Researcher: How does a nanobody grip a largely helical surface where nonpolar side chains lie among polar and charged ones? It has to cover the greasy parts without stranding polar groups away from water. The target is an HI0074 family nucleotidyltransferase substrate-binding subunit from a Bdellovibrionales bacterium, possibly just one domain of it.

Target sequence: MAKVSLIEYEKALSTLNESLELYRNSGSGSVEQRAFRDTCIQRFEFCVELAWKVSKKVMGTGSTAPKMVIREMAQNNFIDNPQLWLSFVDARNKSSHTYDEDIAAEVFTVVKMFPQEGVRLLESLKAR

Starting nanobody: EVQLVESGGGLVQAGGSLRLSCVASGIDISKVSLAWYRQPPGNERDWVATIMGRKTNYADSVKGRFTVSRDNAKNTLYLQMNSLEPEDTATYYCWDITNQIWGQGTLVTVSS

Here is the predicted structure of the unmutated complex.
């Protein structure tokens, strides 16, 4: 069986980081900054989807629920922080409600935490 | 300019307690999300706890033993660490997630 490709996940992480850089370099409170925040949230959603789906393929598990796959990733030592990863899934699930500014701010805080943990997962997957 | 300064680290016996402080300047901590991370000797930084508004979240390894809190009047984030174990030995950092600013760290050493 061919080794599971990590290229899409790696590219998604890079694209998210680019969007976070654009956000950080935009004027505080500007229309542009809000647009970049929305882009970051979208790319974060894609990263979370790819993270658990590619991990599912690497582990060869039949689980179809994202939170179950996250727990299996911890059991298989791909991640050390399952509670943090469960919060990523929760934030991704809330992203359809980011028309509410309080929810958007909450989700975006989690988005800012993701790159560090997402890269750690990528390195764990590469080592297998 | 935003600055975070941790303090309260030191040498403590296993089973003991410490309270770490992170004093912020240049921001209002009531308006940002904050986290504690720790870096054990020779290892990467590991997530410990997050505080977002009134919501808190903890790593499984510290849940029930550590409590994150903040005092908005003092512009200070706290980490109360109880039932300390040798594996809690690390440099502890506070992180302003909102502004992406790290503190300089405070060393905690737990002896058996």
């Amino acid at each position: 069986m061919a080794k599971v490709s990590l290229i899409e996940y790696e590219k998604a992480l890079s694209t998210l980081n680019e969007s976070l850089e654009l956000y950080r370099n935009s004027g505080s409170g500007s229309v542009e900054q809000r647009a970049f925040r929305d882009t970051c949230i979208q790319r974060f959603e894609f990263c979370v989807e790819l993270a658990w789906k590619v991990s599912k393929k690497v582990m060869g598990t039949g689980s179809t629920a994202p939170k179950m796959v996250i727990r299996e990733m911890a059991q298989n030592n791909f991640i050390d922080n399952p509670q943090l990863w469960l919060s990523f899934v929760d934030a991704r699930n809330k992203s359809s409600h980011t028309y509410d500014e309080d929810i958007a701010a909450e989700v975006f805080t989690v988005v800012k935490m993701f790159p560090q943990e997402g890269v750690r997962l990528l390195e764990s997957l590469k080592a297998r | 300019e935003v600055q975070l300064v941790e303090s309260g680290g030191g040498l403590v016996q296993a089973g003991g307690s410490l309270r770490l402080s992170c004093v912020a300047s240049g921001i209002d901590i009531s308006k940002v999300s904050l986290a504690w991370y720790r870096q054990p000797p020779g290892n990467e930084r590991d997530w410990v706890a997050t505080i977002m508004g009134r919501k808190t979240n903890y790593a499984d390894s510290v849940k029930g033993r550590f409590t994150v809190s903040r005092d908005n009047a003092k512009n200070t984030l706290y980490l109360q660490m109880n039932s300390l174990e040798p594996e809690d030995t690390a440099t502890y950092y506070c992180w302003d997630i909102t502004n992406q600013i790290w503190g300089q760290g405070t060393l905690v050493t737990v002896s058996s």

Numbering runs sequentially along each chain, not by an antibody scheme.

Modeller: All the structures and binding changes here are computational predictions, not observations. At the start, the binder's Trp47 lies against the target's Asn81, Gln83 and Leu84, and its Trp95 against the target's Met113. Its framework residues Glu44 and Asp46 form salt bridges with the target's Arg120. Each mutant is compared with the parent sequence, meaning the best design up to that point.

Researcher: What does Ser33→Asn do in the binder's CDR1?

Modeller: Predicted binding is weaker. Ser33 sits against the target's Thr109 and hydrogen-bonds to it, whereas the mutant has no reliably modelled binding position. Asparagine can also hydrogen-bond, but its larger amide may not fit where the small hydroxyl does.

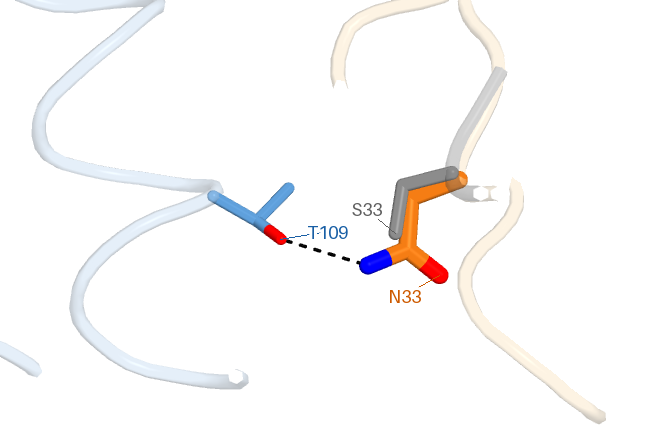
Ser33→Asn beside the target's Thr109, with the old side chain gray, the new one orange and target residues blue. In every panel, a dashed line is a polar contact in that particular model; the description keeps to bonds found in a majority of the models.

Researcher: And Ile97→Phe, in CDR3?

Modeller: That is strongly disfavored by the calculation. Ile97 rests on the target's Thr109 and Met113, and with phenylalanine the complex cannot be modelled with confidence. The side chain stays hydrophobic, so the likely problem is the size and shape of the ring.

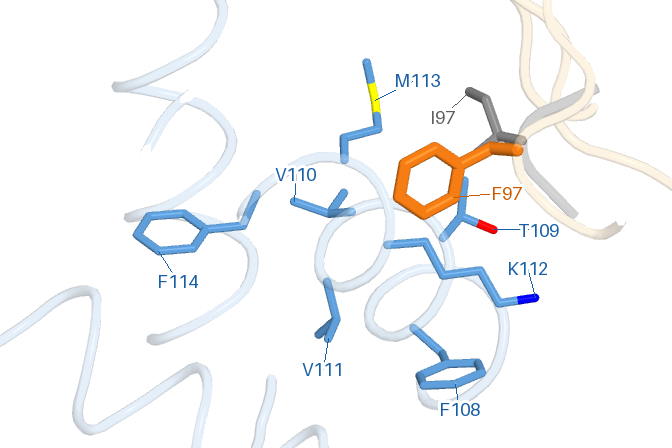
Ile97→Phe laid onto the parent's pose, with target residues including Thr109, Lys112 and Met113.

Researcher: How does Met52→Lys fare in CDR2?

Modeller: It is expected to reduce affinity sharply. Met52 covers the target's Thr109 and Val110, while the lysine mutant finds no dependable placement. Both side chains are long and flexible, but lysine ends in a charge, which would presumably be costly to shield from water here.

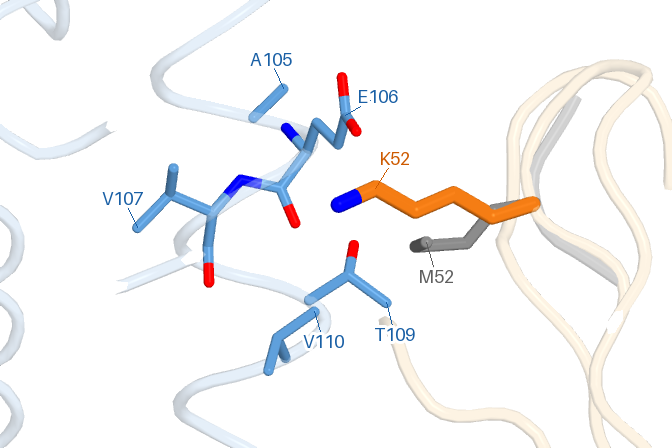
Met52→Lys superimposed on the parent's pose, near the target's Glu106, Thr109 and Val110.

Researcher: What about the next binder position, with Gly53→Arg?

Modeller: Predicted binding is much weaker. Gly53 has no consistent contact with the target and the mutant's placement is uncertain, so contacts do not explain this. The loop may need glycine's backbone freedom, or may lack room for arginine.

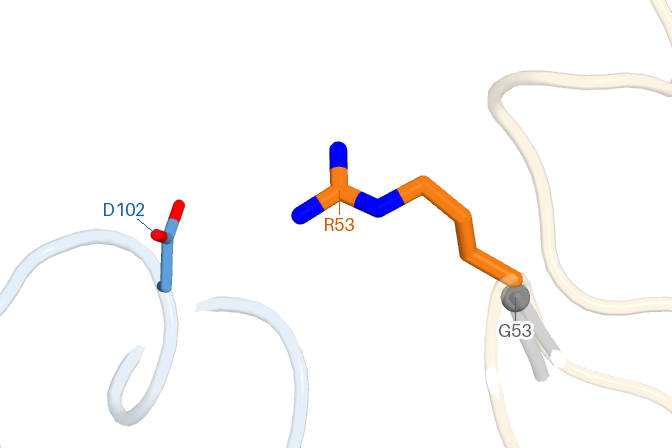
Gly53→Arg laid onto the parent's pose, with the target's Asp102.

Researcher: What happens with Thr50→Tyr, also in CDR2?

Modeller: This replacement is predicted to improve binding. Thr50 only grazes the target's Met113, while tyrosine lies against both Met113 and Leu84, probably filling space over these nonpolar residues. Elsewhere, the binder's Arg45 gains a backbone hydrogen bond with the target's Gln116, and the binder's Asp46 is no longer near the target's similarly charged Asp80. Tyr50 joins the parent sequence.

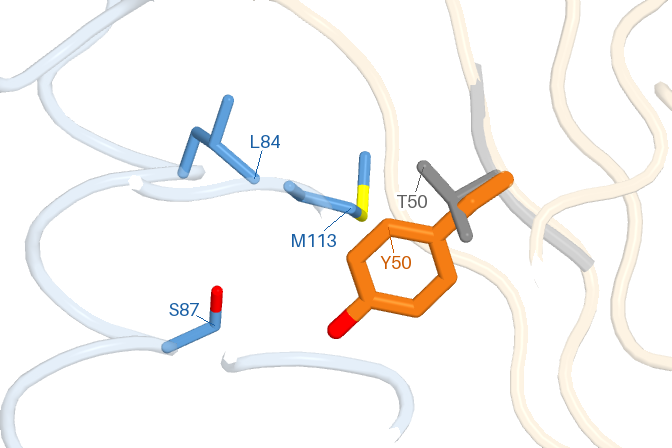
Thr50→Tyr with the target's Leu84, Ser87 and Met113.

Researcher: Does Ile29→Val in CDR1 matter?

Modeller: It is predicted to be harmless, with no gain either. Neither side chain keeps in contact with the target, so trimming a carbon probably leaves the interface undisturbed. The parent keeps Ile29.

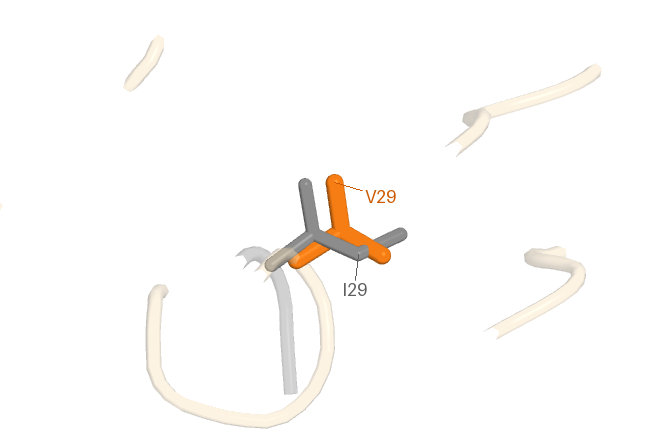
Ile29→Val, with no target residue close enough to be drawn.

Researcher: And Asn57→Thr in CDR2?

Modeller: The calculation disfavors it heavily. Asn57 hydrogen-bonds to the backbone of the target's Gln83, and the mutant yields no trustworthy complex. Threonine is polar too, but its hydroxyl sits closer to the main chain and may not reach that partner.

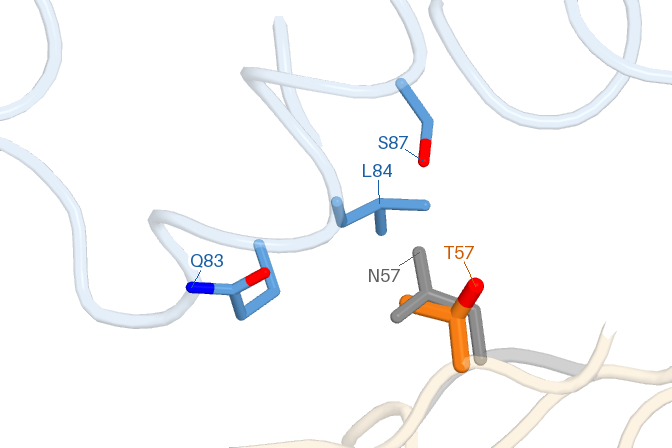
Asn57→Thr with the target's Gln83, Leu84 and Ser87.

Researcher: What comes of Lys55→Gln in the same loop?

Modeller: Predicted binding is stronger. Lys55 has a salt bridge to the target's Glu106 in the starting design, but in the current parent its only notable neighbor is the target's Lys94, another positive charge. Glutamine makes no lasting contact, so relief of repulsion is a plausible reason. The binder's Asp46 also gains a hydrogen bond to the target's Asn81, though it now lies near the target's negative Glu117. Gln55 is carried forward.

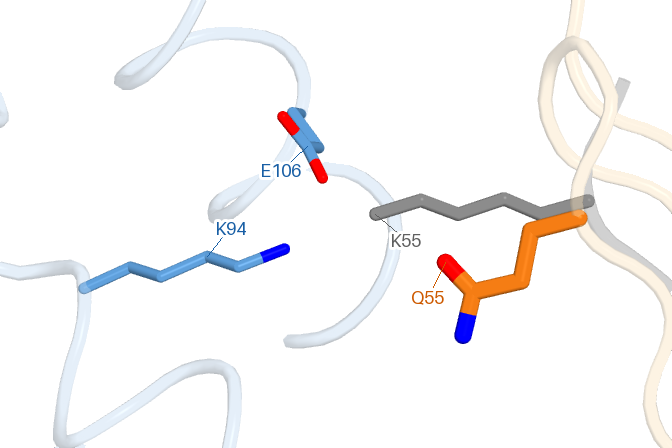
Lys55→Gln with the target's Lys94 and Glu106.

Researcher: With Gln55 in place, how does Asn57→Thr do?

Modeller: It is again predicted to impair binding severely. The parent's Asn57 still bonds to the backbone of the target's Gln83, and the mutant again cannot be placed reliably. The penalty seems independent of the charge at binder position 55.

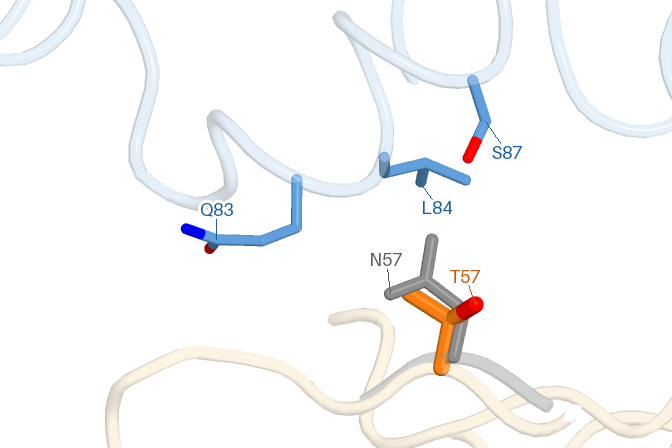
Asn57→Thr in the Gln55 background, with the target's Gln83, Leu84 and Ser87.

Researcher: What about Ile97→Leu in CDR3?

Modeller: It is expected to reduce affinity. In this parent, Ile97 touches the target's Thr109, Lys112 and Met113. Leucine keeps Thr109 and Met113, but trades packing against Lys112 for a backbone hydrogen bond to it. The binder's Tyr50 and Asn57 gain hydrogen bonds to the target's Ser87, while its Tyr37 loses the target's Met113 and its Asp46 loses the target's Asn81. The two side chains are isomers, so the branch position probably matters to the fit.

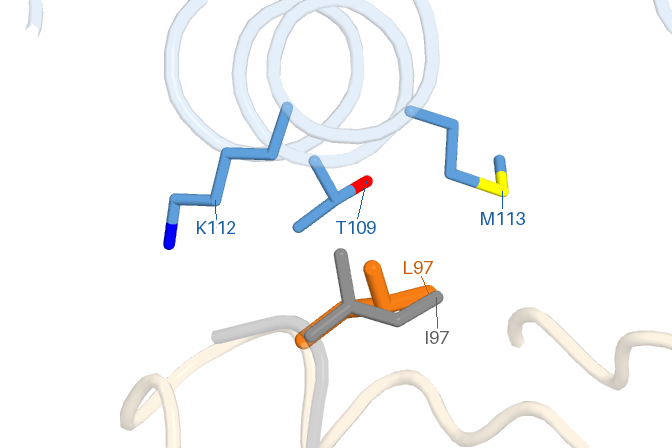
Ile97→Leu with the target's Thr109, Lys112 and Met113.

Researcher: And Ile97→Glu?

Modeller: Predicted binding is far weaker. No convincing complex emerges to replace isoleucine's contacts with the target's Thr109, Lys112 and Met113. Glutamate could in principle pair with that lysine, but a carboxylate is probably ill suited to lying against the nonpolar parts of these residues.

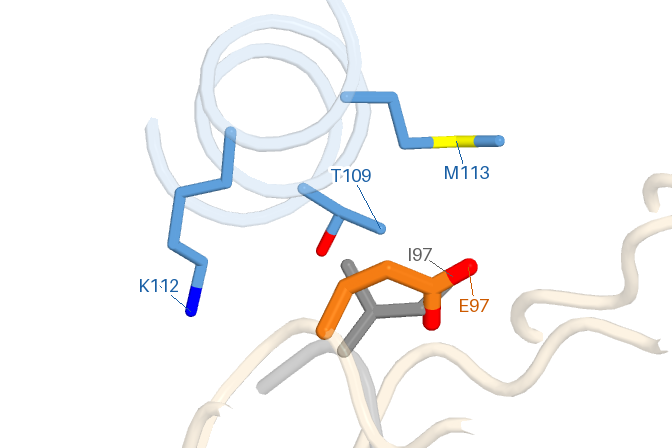
Ile97→Glu beside the target's Thr109, Lys112 and Met113.

Researcher: How about Ile97→Asn?

Modeller: That is predicted to be very harmful. Where isoleucine nestles against the target's helix, asparagine leaves the binding position unresolved. It is uncharged and not bulky, which suggests that losing hydrophobic packing is damaging in itself.

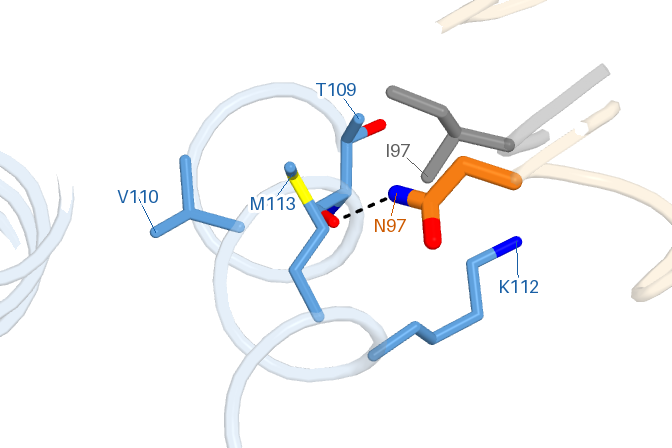
Ile97→Asn with the target's Thr109, Val110, Lys112 and Met113.

Researcher: Further along CDR3, what does Gln100→Asp do?

Modeller: It is expected to enhance affinity greatly. Gln100 leans on the target's Lys112, while aspartate only brushes Lys112 and the target's Arg24. Such light contact hardly explains the gain, but a negative charge near these positive residues could attract them without tight pairing. The binder's Tyr50 and Asn57 also gain hydrogen bonds to the target's Ser87, and the binder's Glu44 is no longer near the target's Glu123, easing a possible repulsion. The Ser87 bonds appear in the Leu97 mutant too, so they guarantee nothing alone. Asp100 enters the parent sequence.

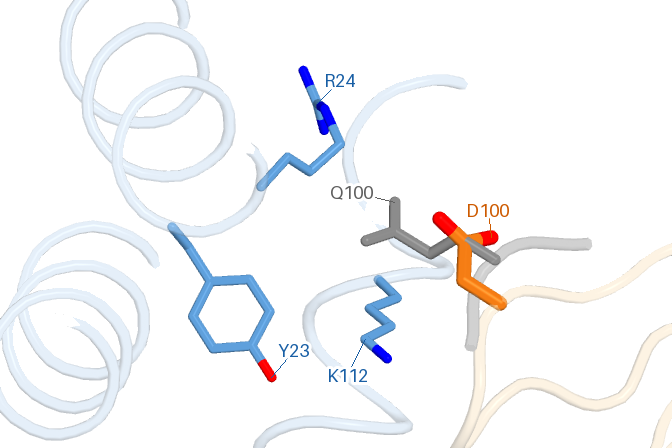
Gln100→Asp with the target's Tyr23, Arg24 and Lys112.

Researcher: And if that becomes Asp100→Glu?

Modeller: Predicted binding is about the same. The longer glutamate turns light contacts into salt bridges with the target's Arg24 and Lys112, and also lies against Lys112. The charge seems to matter more than the precise pairing, perhaps because ordering and desolvating a flexible side chain offsets the bridges. Asp100 stays.

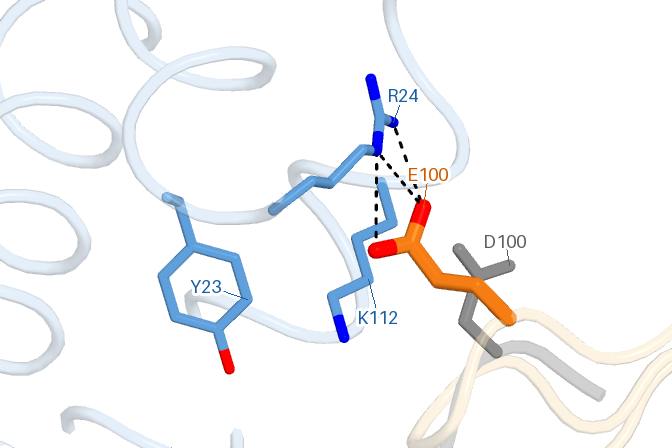
Asp100→Glu with the target's Tyr23, Arg24 and Lys112.

Researcher: Back in CDR2, what is the effect of Asn57→Tyr?

Modeller: It is disfavored by the calculation. Asn57 now hydrogen-bonds to the target's Ser87 as well as the Gln83 backbone, whereas tyrosine merely rests against Ser87. The interface also shifts: the binder's Met52, Tyr58 and Asp60 gain contacts with the target's Glu106, Gln83 and Pro82 respectively, while the binder's Asp46 and Trp47 lose theirs with the target's Asn81 and Gln83. The new contacts apparently make up only partly for the amide's bonds.

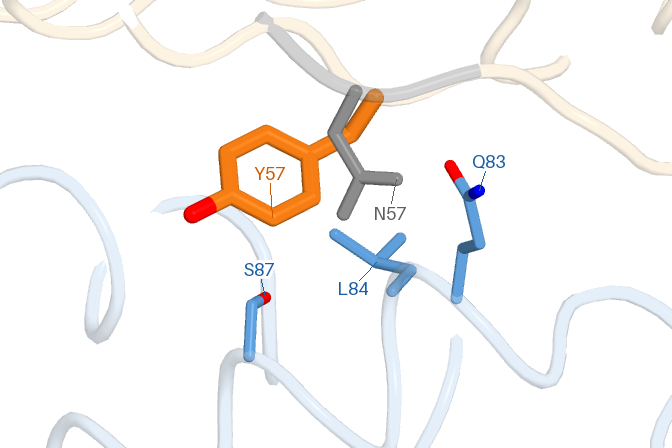
Asn57→Tyr with the target's Gln83, Leu84 and Ser87.

Researcher: What about its neighbor in the binder, with Tyr58→Met?

Modeller: The calculation neither favors nor disfavors it. Both side chains make only glancing contact with the target's Gln83, so the ring probably contributes little to the interface. Tyr58 remains.

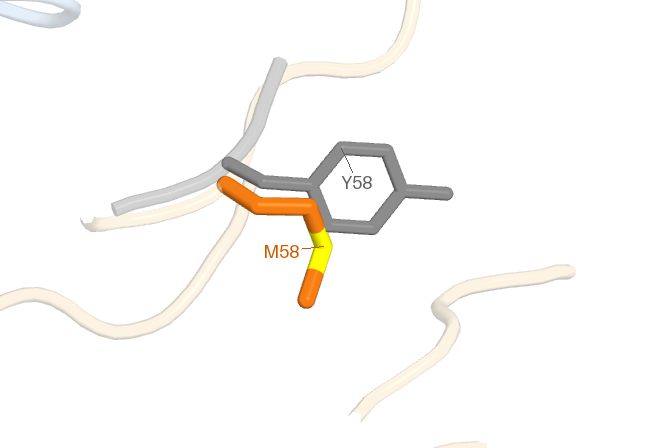
Tyr58→Met, with no target residue near enough to be shown.

Researcher: How does Met52→Ile compare with the parent?

Modeller: It is expected to leave affinity essentially unchanged. Methionine lies against the target's Val110, and isoleucine against the target's Glu106 instead. An uncharged, nonpolar side chain of similar size seems to serve equally well. The parent retains Met52.

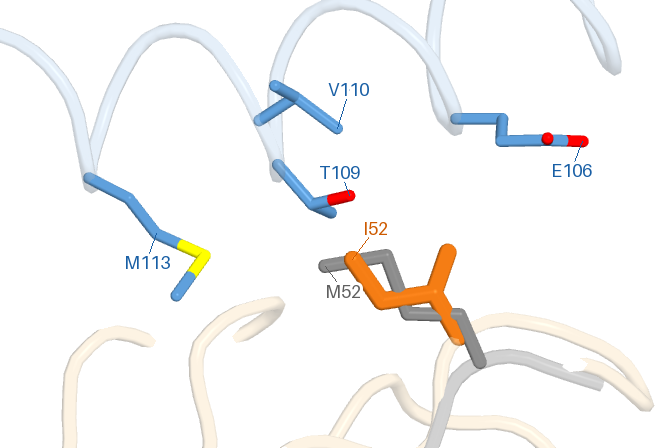
Met52→Ile with the target's Glu106, Thr109, Val110 and Met113.

Researcher: And Ile97→Val in CDR3?

Modeller: This is predicted to be harmless, though not helpful. Valine loses isoleucine's contact with the target's Met113, but keeps the packing against Thr109 and Lys112 and the backbone hydrogen bond that this parent makes to Lys112. Unlike leucine, valine shares isoleucine's branch at the beta carbon, which may be what this position needs. Ile97 stays.

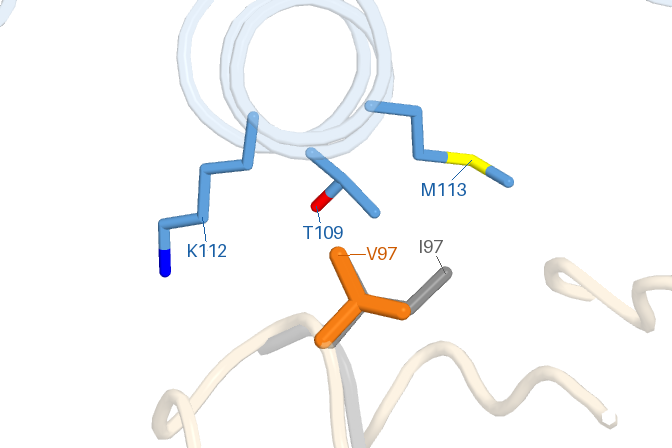
Ile97→Val with the target's Thr109, Lys112 and Met113.

Researcher: What does Met52→Phe do in CDR2?

Modeller: It is predicted to impair binding greatly. Phenylalanine exchanges methionine's contact with the target's Val110 for one with Glu106, and the binder's Tyr50 stops packing against the target's Ser87. Isoleucine makes the same exchange without penalty, so the likelier cause is the bulky, rigid ring disturbing its surroundings.

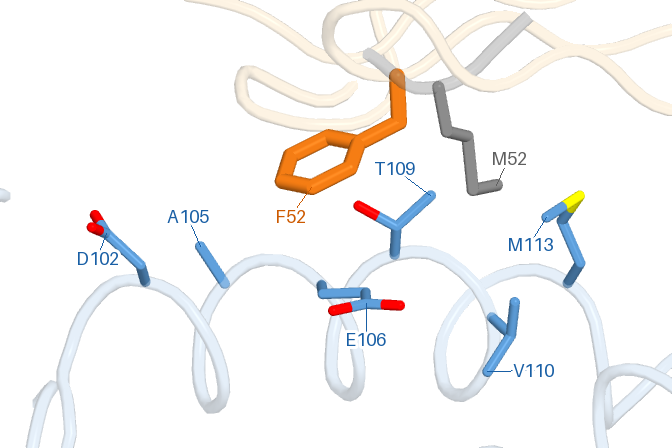
Met52→Phe with target residues including Glu106, Thr109, Val110 and Met113.

Researcher: Which design comes out best overall?

Modeller: The one combining Thr50→Tyr, Lys55→Gln and Gln100→Asp. Its predicted binding is much stronger than that of the starting nanobody, and its interface is modelled with confidence.

Final nanobody: EVQLVESGGGLVQAGGSLRLSCVASGIDISKVSLAWYRQPPGNERDWVAYIMGRQTNYADSVKGRFTVSRDNAKNTLYLQMNSLEPEDTATYYCWDITNDIWGQGTLVTVSS

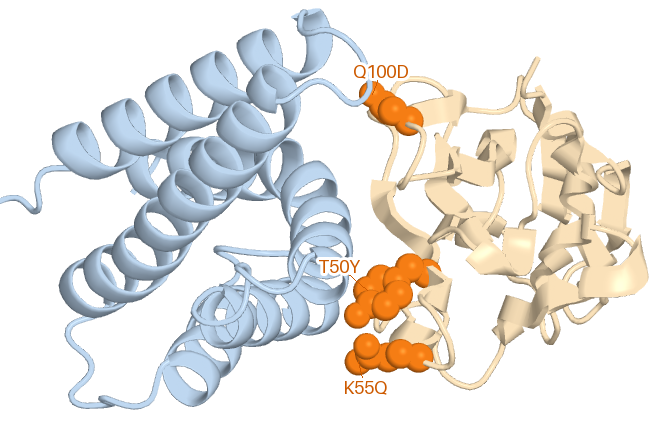
The whole final complex, with the target pale blue, the binder pale orange and the side chains that differ from the start as orange spheres.

Researcher: So what does this target want from a binder?

Modeller: The predictions favor nonpolar cover over the target's Leu84 and Met113, supplied by the binder's Tyr37, Trp47, Tyr50 and Trp95. Of these, only position 50 is varied, and there tyrosine is preferred to threonine. Nearby, the fit appears tighter. Binder position 97 favors a beta-branched hydrophobe, isoleucine or valine, against the target's Thr109 and Lys112. Position 52 accepts methionine or isoleucine, and the small Ser33 and Gly53 are preferred to the larger residues tried.

Among the polar positions, the calculation favors the binder's Asn57 for bonding to the target's Gln83 backbone and Ser87, a neutral glutamine at 55 near the target's Lys94, and either acid at 100 near the target's Arg24 and Lys112. The binder's Glu44 and Asp46 keep their salt bridges to the target's Arg120, though their importance is untested.

The replacements predicted to be worth avoiding in the binder are phenylalanine at 52 or 97, lysine at 52, leucine or polar side chains at 97, and threonine or tyrosine at 57.